# Fitting a nanobody to a Bacillales glutaredoxin domain

A methionine sits in a surface loop of the target, a glutaredoxin domain-containing protein from Bacillales, offering both a flexible, nonpolar side chain and a backbone that can accept a hydrogen-bonding partner. The binder facing it is a nanobody.

Target sequence: MNKQVIVYSAQGCNECNMVKQMLTQEGIPFEVRDVLANPEYQQEVEKFGFMGIPVTVVEDQAVKGFNPDELKKLVELARN

Starting nanobody: EVQLVESGGGLVQAGGSLRLSCVASGIIFIFYGMAWYRQPPGNERDWVATILFSKPKYADSVKGRFTVSRDNAKNTLYLQMNSLEPEDTATYYCWDENNKIWGQGTLVTVSS

The two are predicted to dock like this:
Amino acid sequence: MNKQVIVYSAQGCNECNMVKQMLTQEGIPFEVRDVLANPEYQQEVEKFGFMGIPVTVVEDQAVKGFNPDELKKLVELARN
Amino acid sequence: EVQLVESGGGLVQAGGSLRLSCVASGIIFIFYGMAWYRQPPGNERDWVATILFSKPKYADSVKGRFTVSRDNAKNTLYLQMNSLEPEDTATYYCWDENNKIWGQGTLVTVSS
């Protein structure tokens, strides 16, 4: 079974949609955390040290933005 | 196309106040950090303030005097500058942290 994958996102974010599409194409389920609907999630993004969304997290590893090479590393981590 | 346009600069006496504005177009502003930088005459650009979501950060030299804020509905970043000193004289720039884009700048001159 896959490890938990979290995508910090918001409605209207095209780059966020690209990340979600890639994870879907990889067959990886993920939880969306909407940072505009929930200010708590804004604080979580800041704790990773990133200056915005999207942020994709698996365990203690995080990737900012749509970076296919880095995202593929997270996908492999999620698969074990 | 992303554009940042600063305004509100001018000549002000020491101890005075100014409010700078940066209007953004072509981006959805709330998704990432925005910053103010300034370039004193003959010097390099210095970081002044950053805001990510609702949390500002400030350079030590401006803490307590400057306030960064934004109006997401107007897609506008603000810098309220109080208790201005001659050392605050500079061209002030708006900076988009995500897209790495500068505005054209607005000149602030603080006289004694």
């Amino acid at each position: 079974m896959n490890k938990q994958v979290i995508v910090y996102s918001a409605q209207g974010c095209n780059e966020c949609n690209m990340v979600k599409q890639m994870l879907t194409q990889e067959g990886i389920p993920f939880e969306v955390r909407d940072v505009l609907a929930n200010p708590e999630y804004q604080q979580e993004v800041e704790k990773f040290g990133f200056m915005g969304i999207p942020v994709t997290v698996v365990e203690d590893q995080a990737v900012k933005g749509f970076n296919p090479d880095e995202l593929k590393k997270l996908v492999e981590l999620a698969r074990n | 196309e992303v554009q940042l346009v600063e305004s509100g600069g001018g000549l002000v006496q020491a101890g005075g106040s100014l409010r700078l504005s940066c209007v953004a177009s072509g981006i959805i502003f709330i998704f990432y950090g925005m910053a103010w930088y300034r370039q004193p005459p003959g010097n390099e650009r210095d970081w002044v303030a950053t805001i990510l979501f609702s949390k500002p950060k400030y350079a030590d030299s401006v803490k307590g005097r400057f306030t960064v804020s934004r109006d997401n509905a107007k897609n506008t970043l603000y810098l309220q500058m109080n208790s201005l000193e001659p050392e605050d004289t500079a061209t002030y720039y708006c900076w988009d942290e995500n897209n790495k884009i500068w505005g054209q700048g607005t000149l602030v001159t603080v006289s004694s």

Structures and outcomes alike are computed, not measured, with each change judged by how its modelled interface scores. Residues are numbered sequentially along each chain, not by an antibody scheme.

That methionine is the target's Met51. At the start, the binder's Gly33 hydrogen-bonds to it backbone to backbone, while the binder's Leu52 and Glu97 rest against it. Each design is compared with the best so far, called the working design.

## 1. N98F

What happens when N98F puts an aromatic ring in the binder's CDR3?

Prediction: The change is expected to help, and it enters the working design. Asn98 offers only a hydrogen bond to the target's Lys64. Phe98 has a backbone hydrogen bond to that lysine and lies against the target's Met51, Gly52, Ile53, Lys64 and Gly65. The ring probably covers surface that a small amide leaves open.

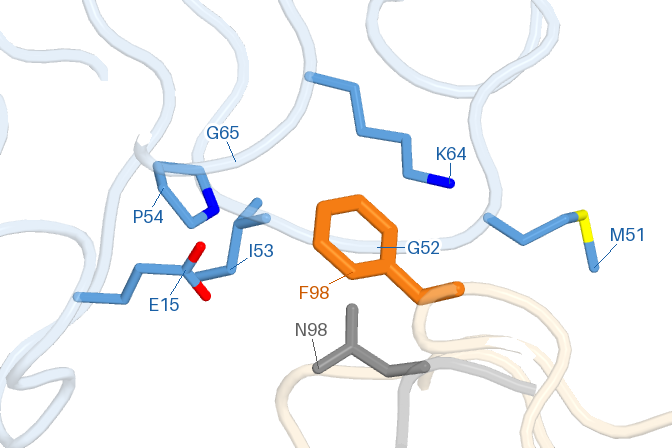
N98F, with the old side chain gray, the new one orange and target residues, including Met51, Ile53 and Lys64, blue. Dashes in these pictures mark polar contacts in a single prediction; the discussion ignores those that don't recur across predictions.

## 2. F31L

Can leucine stand in for phenylalanine in CDR1, as F31L?

Prediction: This design is expected to be a weaker binder, so Phe31 stays. Its ring touches the target's Ala10, Gly12, Cys13 and Ile53. Leucine keeps the backbone hydrogen bond to Ile53 and reaches the target's Leu36, but loses Ala10 and Gly12. A flat ring seems to suit that loop better than a branched chain.

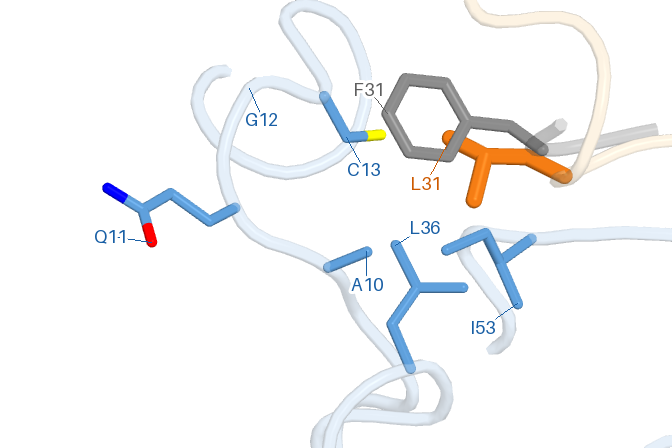
F31L beside the target's Ala10, Gly12, Cys13 and Ile53.

## 3. I30E

How does the binder respond to a negative charge from I30E?

Prediction: The score is about level, and the working design keeps Ile30. Both side chains lean on the target's Leu36, perhaps because glutamate's carbon stem can supply the contact while its charge faces water.

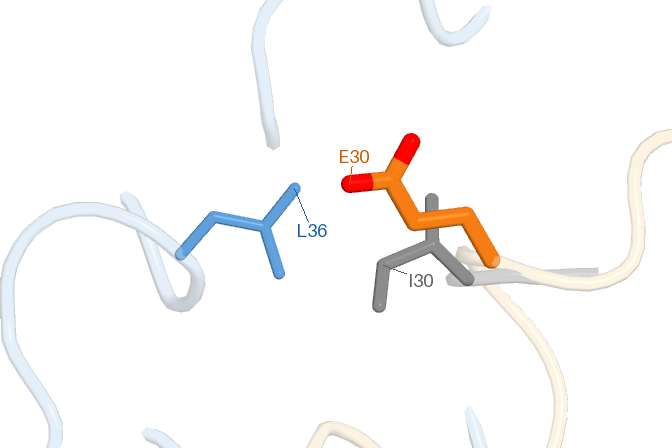
I30E next to the target's Leu36.

## 4. F31L and S54T

What if F31L comes with S54T in CDR2?

Prediction: The pair is far inferior by the score and is dropped. Beforehand, Phe31 covers the target's Cys13 loop and Ser54 grazes its Gln42. Afterwards the binder cannot be placed reliably. F31L alone costs less, which suggests that threonine adds harm, at least in this combination.

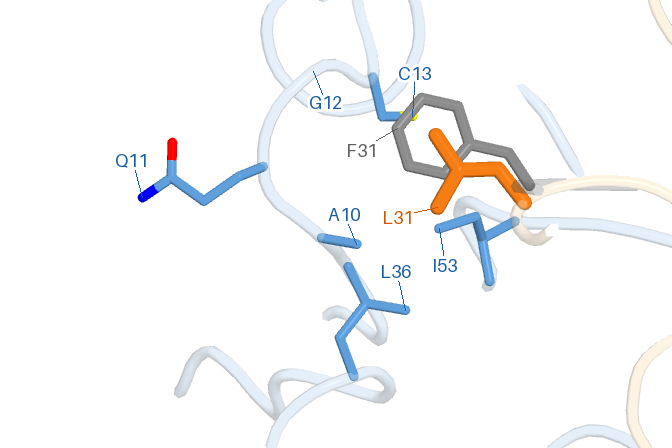
F31L with the target's Ala10, Cys13, Leu36 and Ile53.

## 5. F98Q

How does a longer amide than the original asparagine fare, through F98Q?

Prediction: It is expected to hurt, and Phe98 remains. Glutamine hydrogen-bonds to the target's Lys64 but gives up the ring's packing around the target's Met51 and Ile53. Both amides trail phenylalanine, pointing to nonpolar coverage as the advantage.

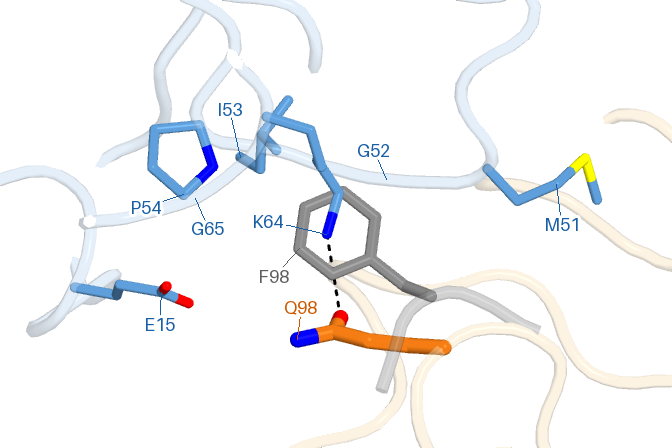
F98Q near the target's Met51, Ile53 and Lys64.

## 6. F53V

What follows when F53V shrinks a CDR2 side chain?

Prediction: A much weaker binder is expected, so the change is set aside. The binder's Phe53 rests on the target's Val35 and Gln42, whereas the valine design has no dependable modelled position. Valine may be too short to span that surface.

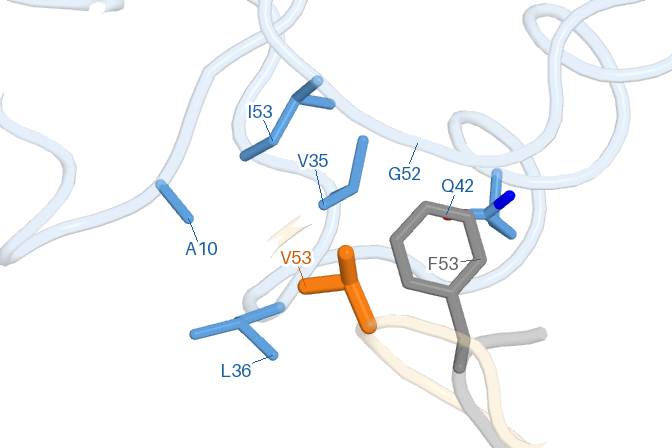
F53V facing the target's Val35, Leu36 and Gln42.

## 7. I28T and F31L

What comes of combining I28T with F31L in CDR1?

Prediction: This design is inferior by the score, and neither change is kept. Ile28 only brushes the target's Gly12, while Thr28 hydrogen-bonds to its backbone. Leu31, however, again loses the ring's contacts with the target's Ala10 and Gly12, and the new bond apparently does not compensate.

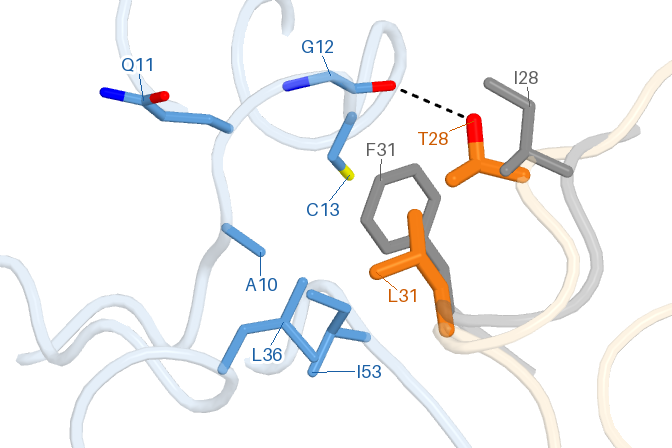
I28T and F31L around the target's Ala10, Gly12 and Cys13.

## 8. K100R

Does exchanging positive side chains in CDR3, with K100R, matter?

Prediction: It is expected to make little difference, and Lys100 stays. Lysine and arginine both merely skim the target's Lys64, so there is little contact to alter.

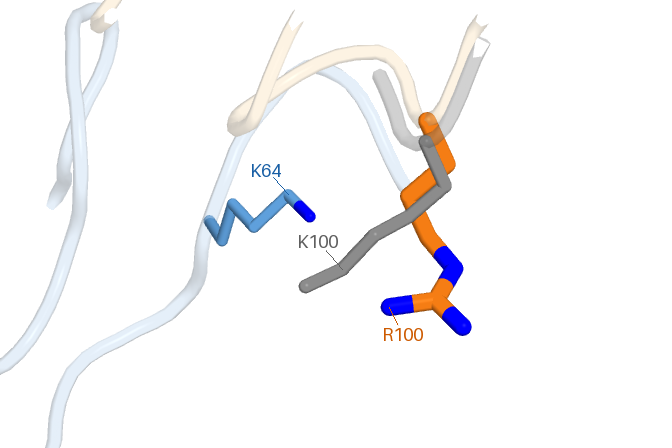
K100R beside the target's Lys64.

## 9. T50M

What does T50M, a longer side chain in CDR2, do?

Prediction: It is expected to hurt badly and is discarded. Thr50 makes only glancing contact with the target's Met51, and with methionine in its place no trustworthy complex emerges. Crowding is possible, but the contacts do not establish a cause.

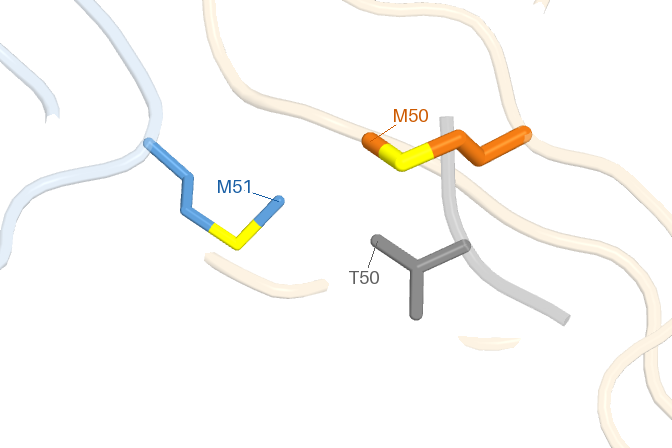
T50M next to the target's Met51.

## 10. G33V

What happens when G33V gives a CDR1 glycine a side chain?

Prediction: The result is far inferior by the score, so Gly33 is retained. Glycine pairs its backbone with that of the target's Met51, while valine leaves the binder's placement uncertain. Such a close approach plausibly leaves no room for a branched side chain.

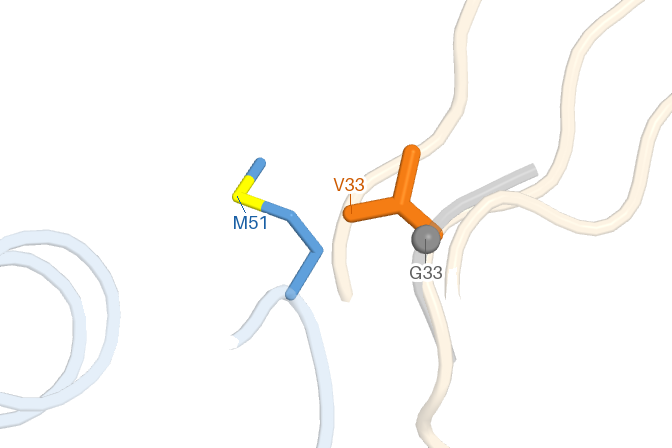
G33V beside the target's Met51.

## 11. G33N and F53L

How do G33N and F53L fare together?

Prediction: This design is expected to be a far weaker binder and is not kept. It alters the glycine bonded to the target's Met51 and the ring on the target's Val35 and Gln42. The new contacts are too uncertain to read, and this design cannot divide the blame.

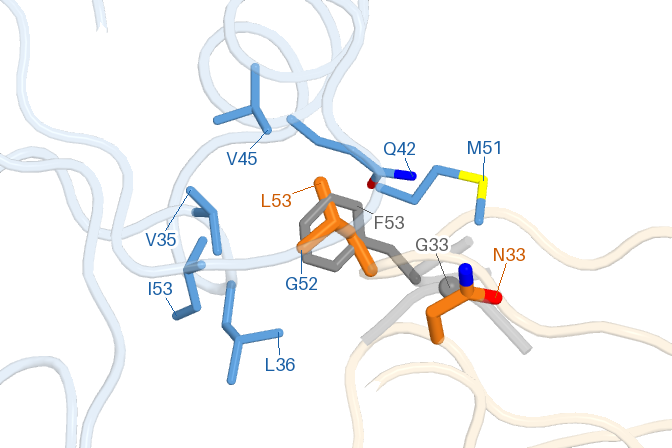
G33N and F53L with the target's Val35, Gln42 and Met51.

## 12. T50L

What about leucine at binder position 50, through T50L?

Prediction: Binding is expected to stay about the same, and Thr50 remains. Leucine turns threonine's light touch on the target's Met51 into real packing, without benefit. Since leucine is tolerated, size alone is unlikely to explain the methionine result; shape or reach may matter.

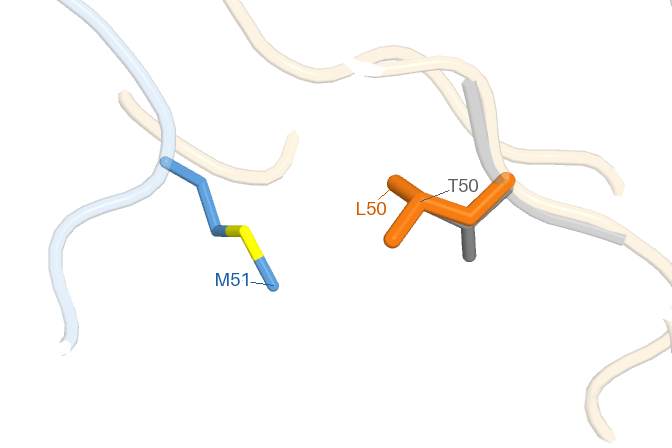
T50L near the target's Met51.

## 13. F29L

What is the effect of trading a CDR1 ring for leucine, with F29L?

Prediction: This is expected to be a much stronger binder, and it becomes the working design. Neither Phe29 nor Leu29 touches the target consistently, so contacts do not explain the gain. One possibility is that leucine helps the loop carrying the binder's Phe31 and Gly33 settle into a suitable shape.

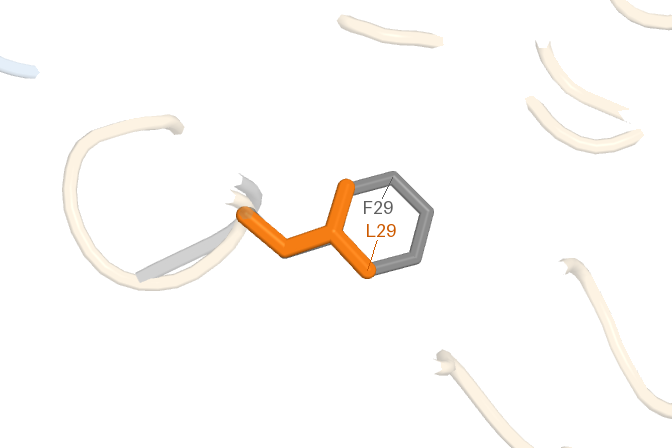
F29L, with no target residue close enough to be drawn.

## 14. F53L

How does F53L do on its own?

Prediction: The change is expected to hurt greatly, and Phe53 stays. Leucine keeps the contact with the target's Gln42 but loses its Val35, and the salt bridge from the binder's Lys55 to the target's Glu46 also disappears. Together with the valine result, this suggests that the ring's reach helps seat CDR2.

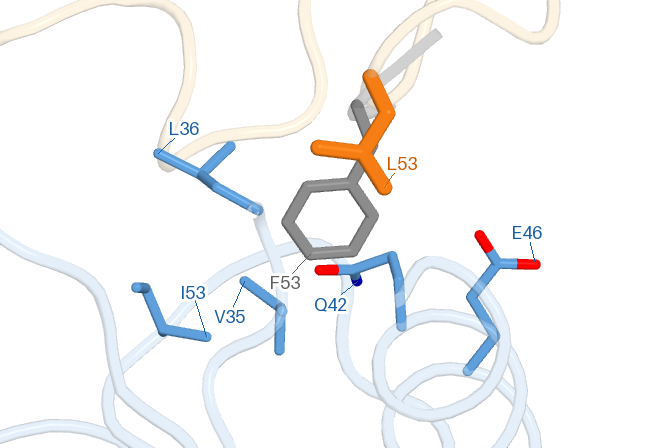
F53L among the target's Val35, Gln42 and Glu46.

## 15. L52F and F98N

What if L52F adds a ring to CDR2 while F98N removes one from CDR3?

Prediction: The combination is far inferior by the score and is dropped. Leu52 touches the target's Glu46 and Met51, and Phe52 adds the target's Val45, Phe50 and Gly52. Asn98, though, gives up the ring's broad packing and has only a hydrogen bond to the target's Lys64. The binder's Phe31 also loses a contact it now has with the target's Leu36. Earlier designs make F98N the likely culprit, but L52F is not tested alone.

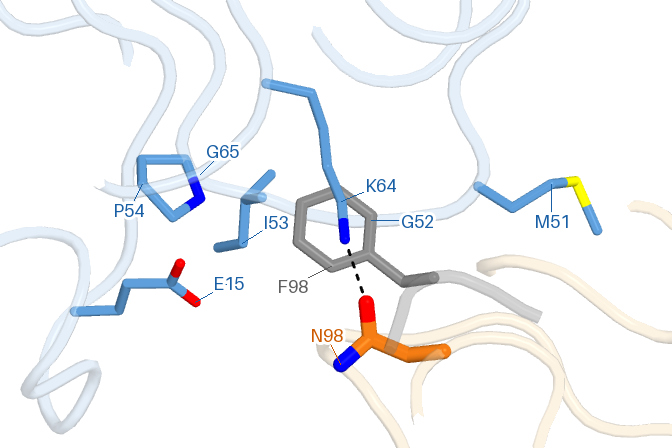
F98N near the target's Met51, Pro54 and Lys64.

## 16. I30V and L52Y

What results from pairing I30V in CDR1 with L52Y in CDR2?

Prediction: The pair is superior by the score, and both changes join the working design. Val30 hardly reaches the target's Leu36, on which Ile30 rests. Tyr52 keeps leucine's contacts with the target's Glu46 and Met51, lies against its Gln42 and hydrogen-bonds to that residue's backbone.

Elsewhere, the binder's Phe53 picks up the target's Leu36, the binder's Phe98 reaches the target's Val55, and the binder's Lys57 forms a salt bridge with Glu46. A ring with a hydroxyl seems well suited to this partly polar helix, although neither change can be credited separately.

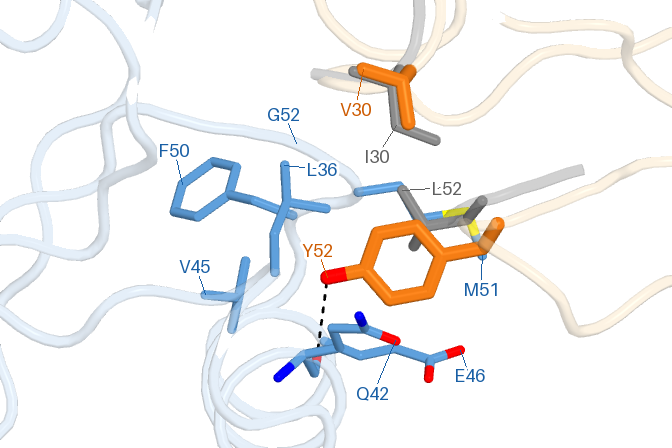
I30V and L52Y with the target's Leu36, Gln42, Glu46 and Met51.

## 17. G33Y and F53Y

How does the binder take tyrosines from G33Y and F53Y?

Prediction: A far weaker binder is expected, and the working design stands. Gly33 bonds to the target's Met51, and Phe53 covers the target's Val35, Leu36 and Gln42. With the tyrosines, no reliable arrangement is found. Bulk at position 33 is a reasonable suspect given G33V, but the effect of F53Y alone is unknown.

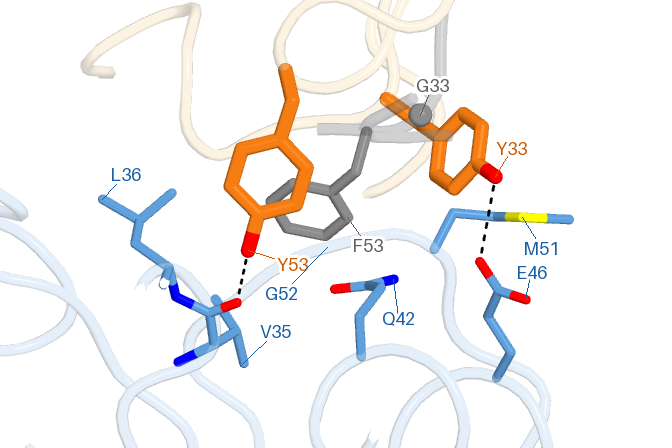
G33Y and F53Y around the target's Val35, Gln42 and Met51.

## What this target wants from a binder

The best is design 16, which carries F29L, I30V, L52Y and N98F. It is expected to be a much stronger binder than the start, and its interface is predicted with confidence.

Final nanobody: EVQLVESGGGLVQAGGSLRLSCVASGIILVFYGMAWYRQPPGNERDWVATIYFSKPKYADSVKGRFTVSRDNAKNTLYLQMNSLEPEDTATYYCWDEFNKIWGQGTLVTVSS

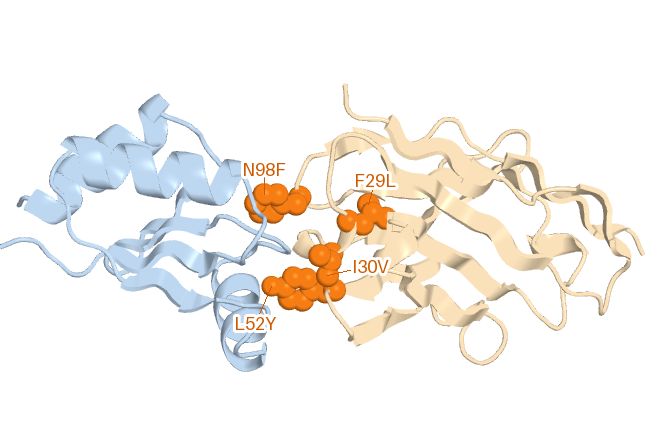
The final complex, with the target pale blue, the binder pale orange and side chains that differ from the start as orange spheres.

The predictions favor aromatic rings spread across the binder's loops. Phe31 covers the target's Ala10, Gly12, Cys13 and Ile53. Phe53 spans the target's Val35, Leu36 and Gln42. Phe98 lies along the target from Phe50 to Val55 and against Lys64 and Gly65. Backbone hydrogen bonds, from the binder's Phe31 to the target's Ile53 and from the binder's Gly33 to the target's Met51, accompany this packing.

At the target's helix, the favored design offers Tyr52 to Gln42 and a positive Lys57 to Glu46, though the tyrosine is only tested alongside Val30. Leucine is preferred to phenylalanine at binder position 29, despite making no steady contact. Binder positions 30 and 100 tolerate the changes tried.

The predictions argue against smaller aliphatic side chains at binder positions 31 and 53, amides at 98 and methionine at 50, where threonine or leucine serves. At position 33, they favor keeping glycine.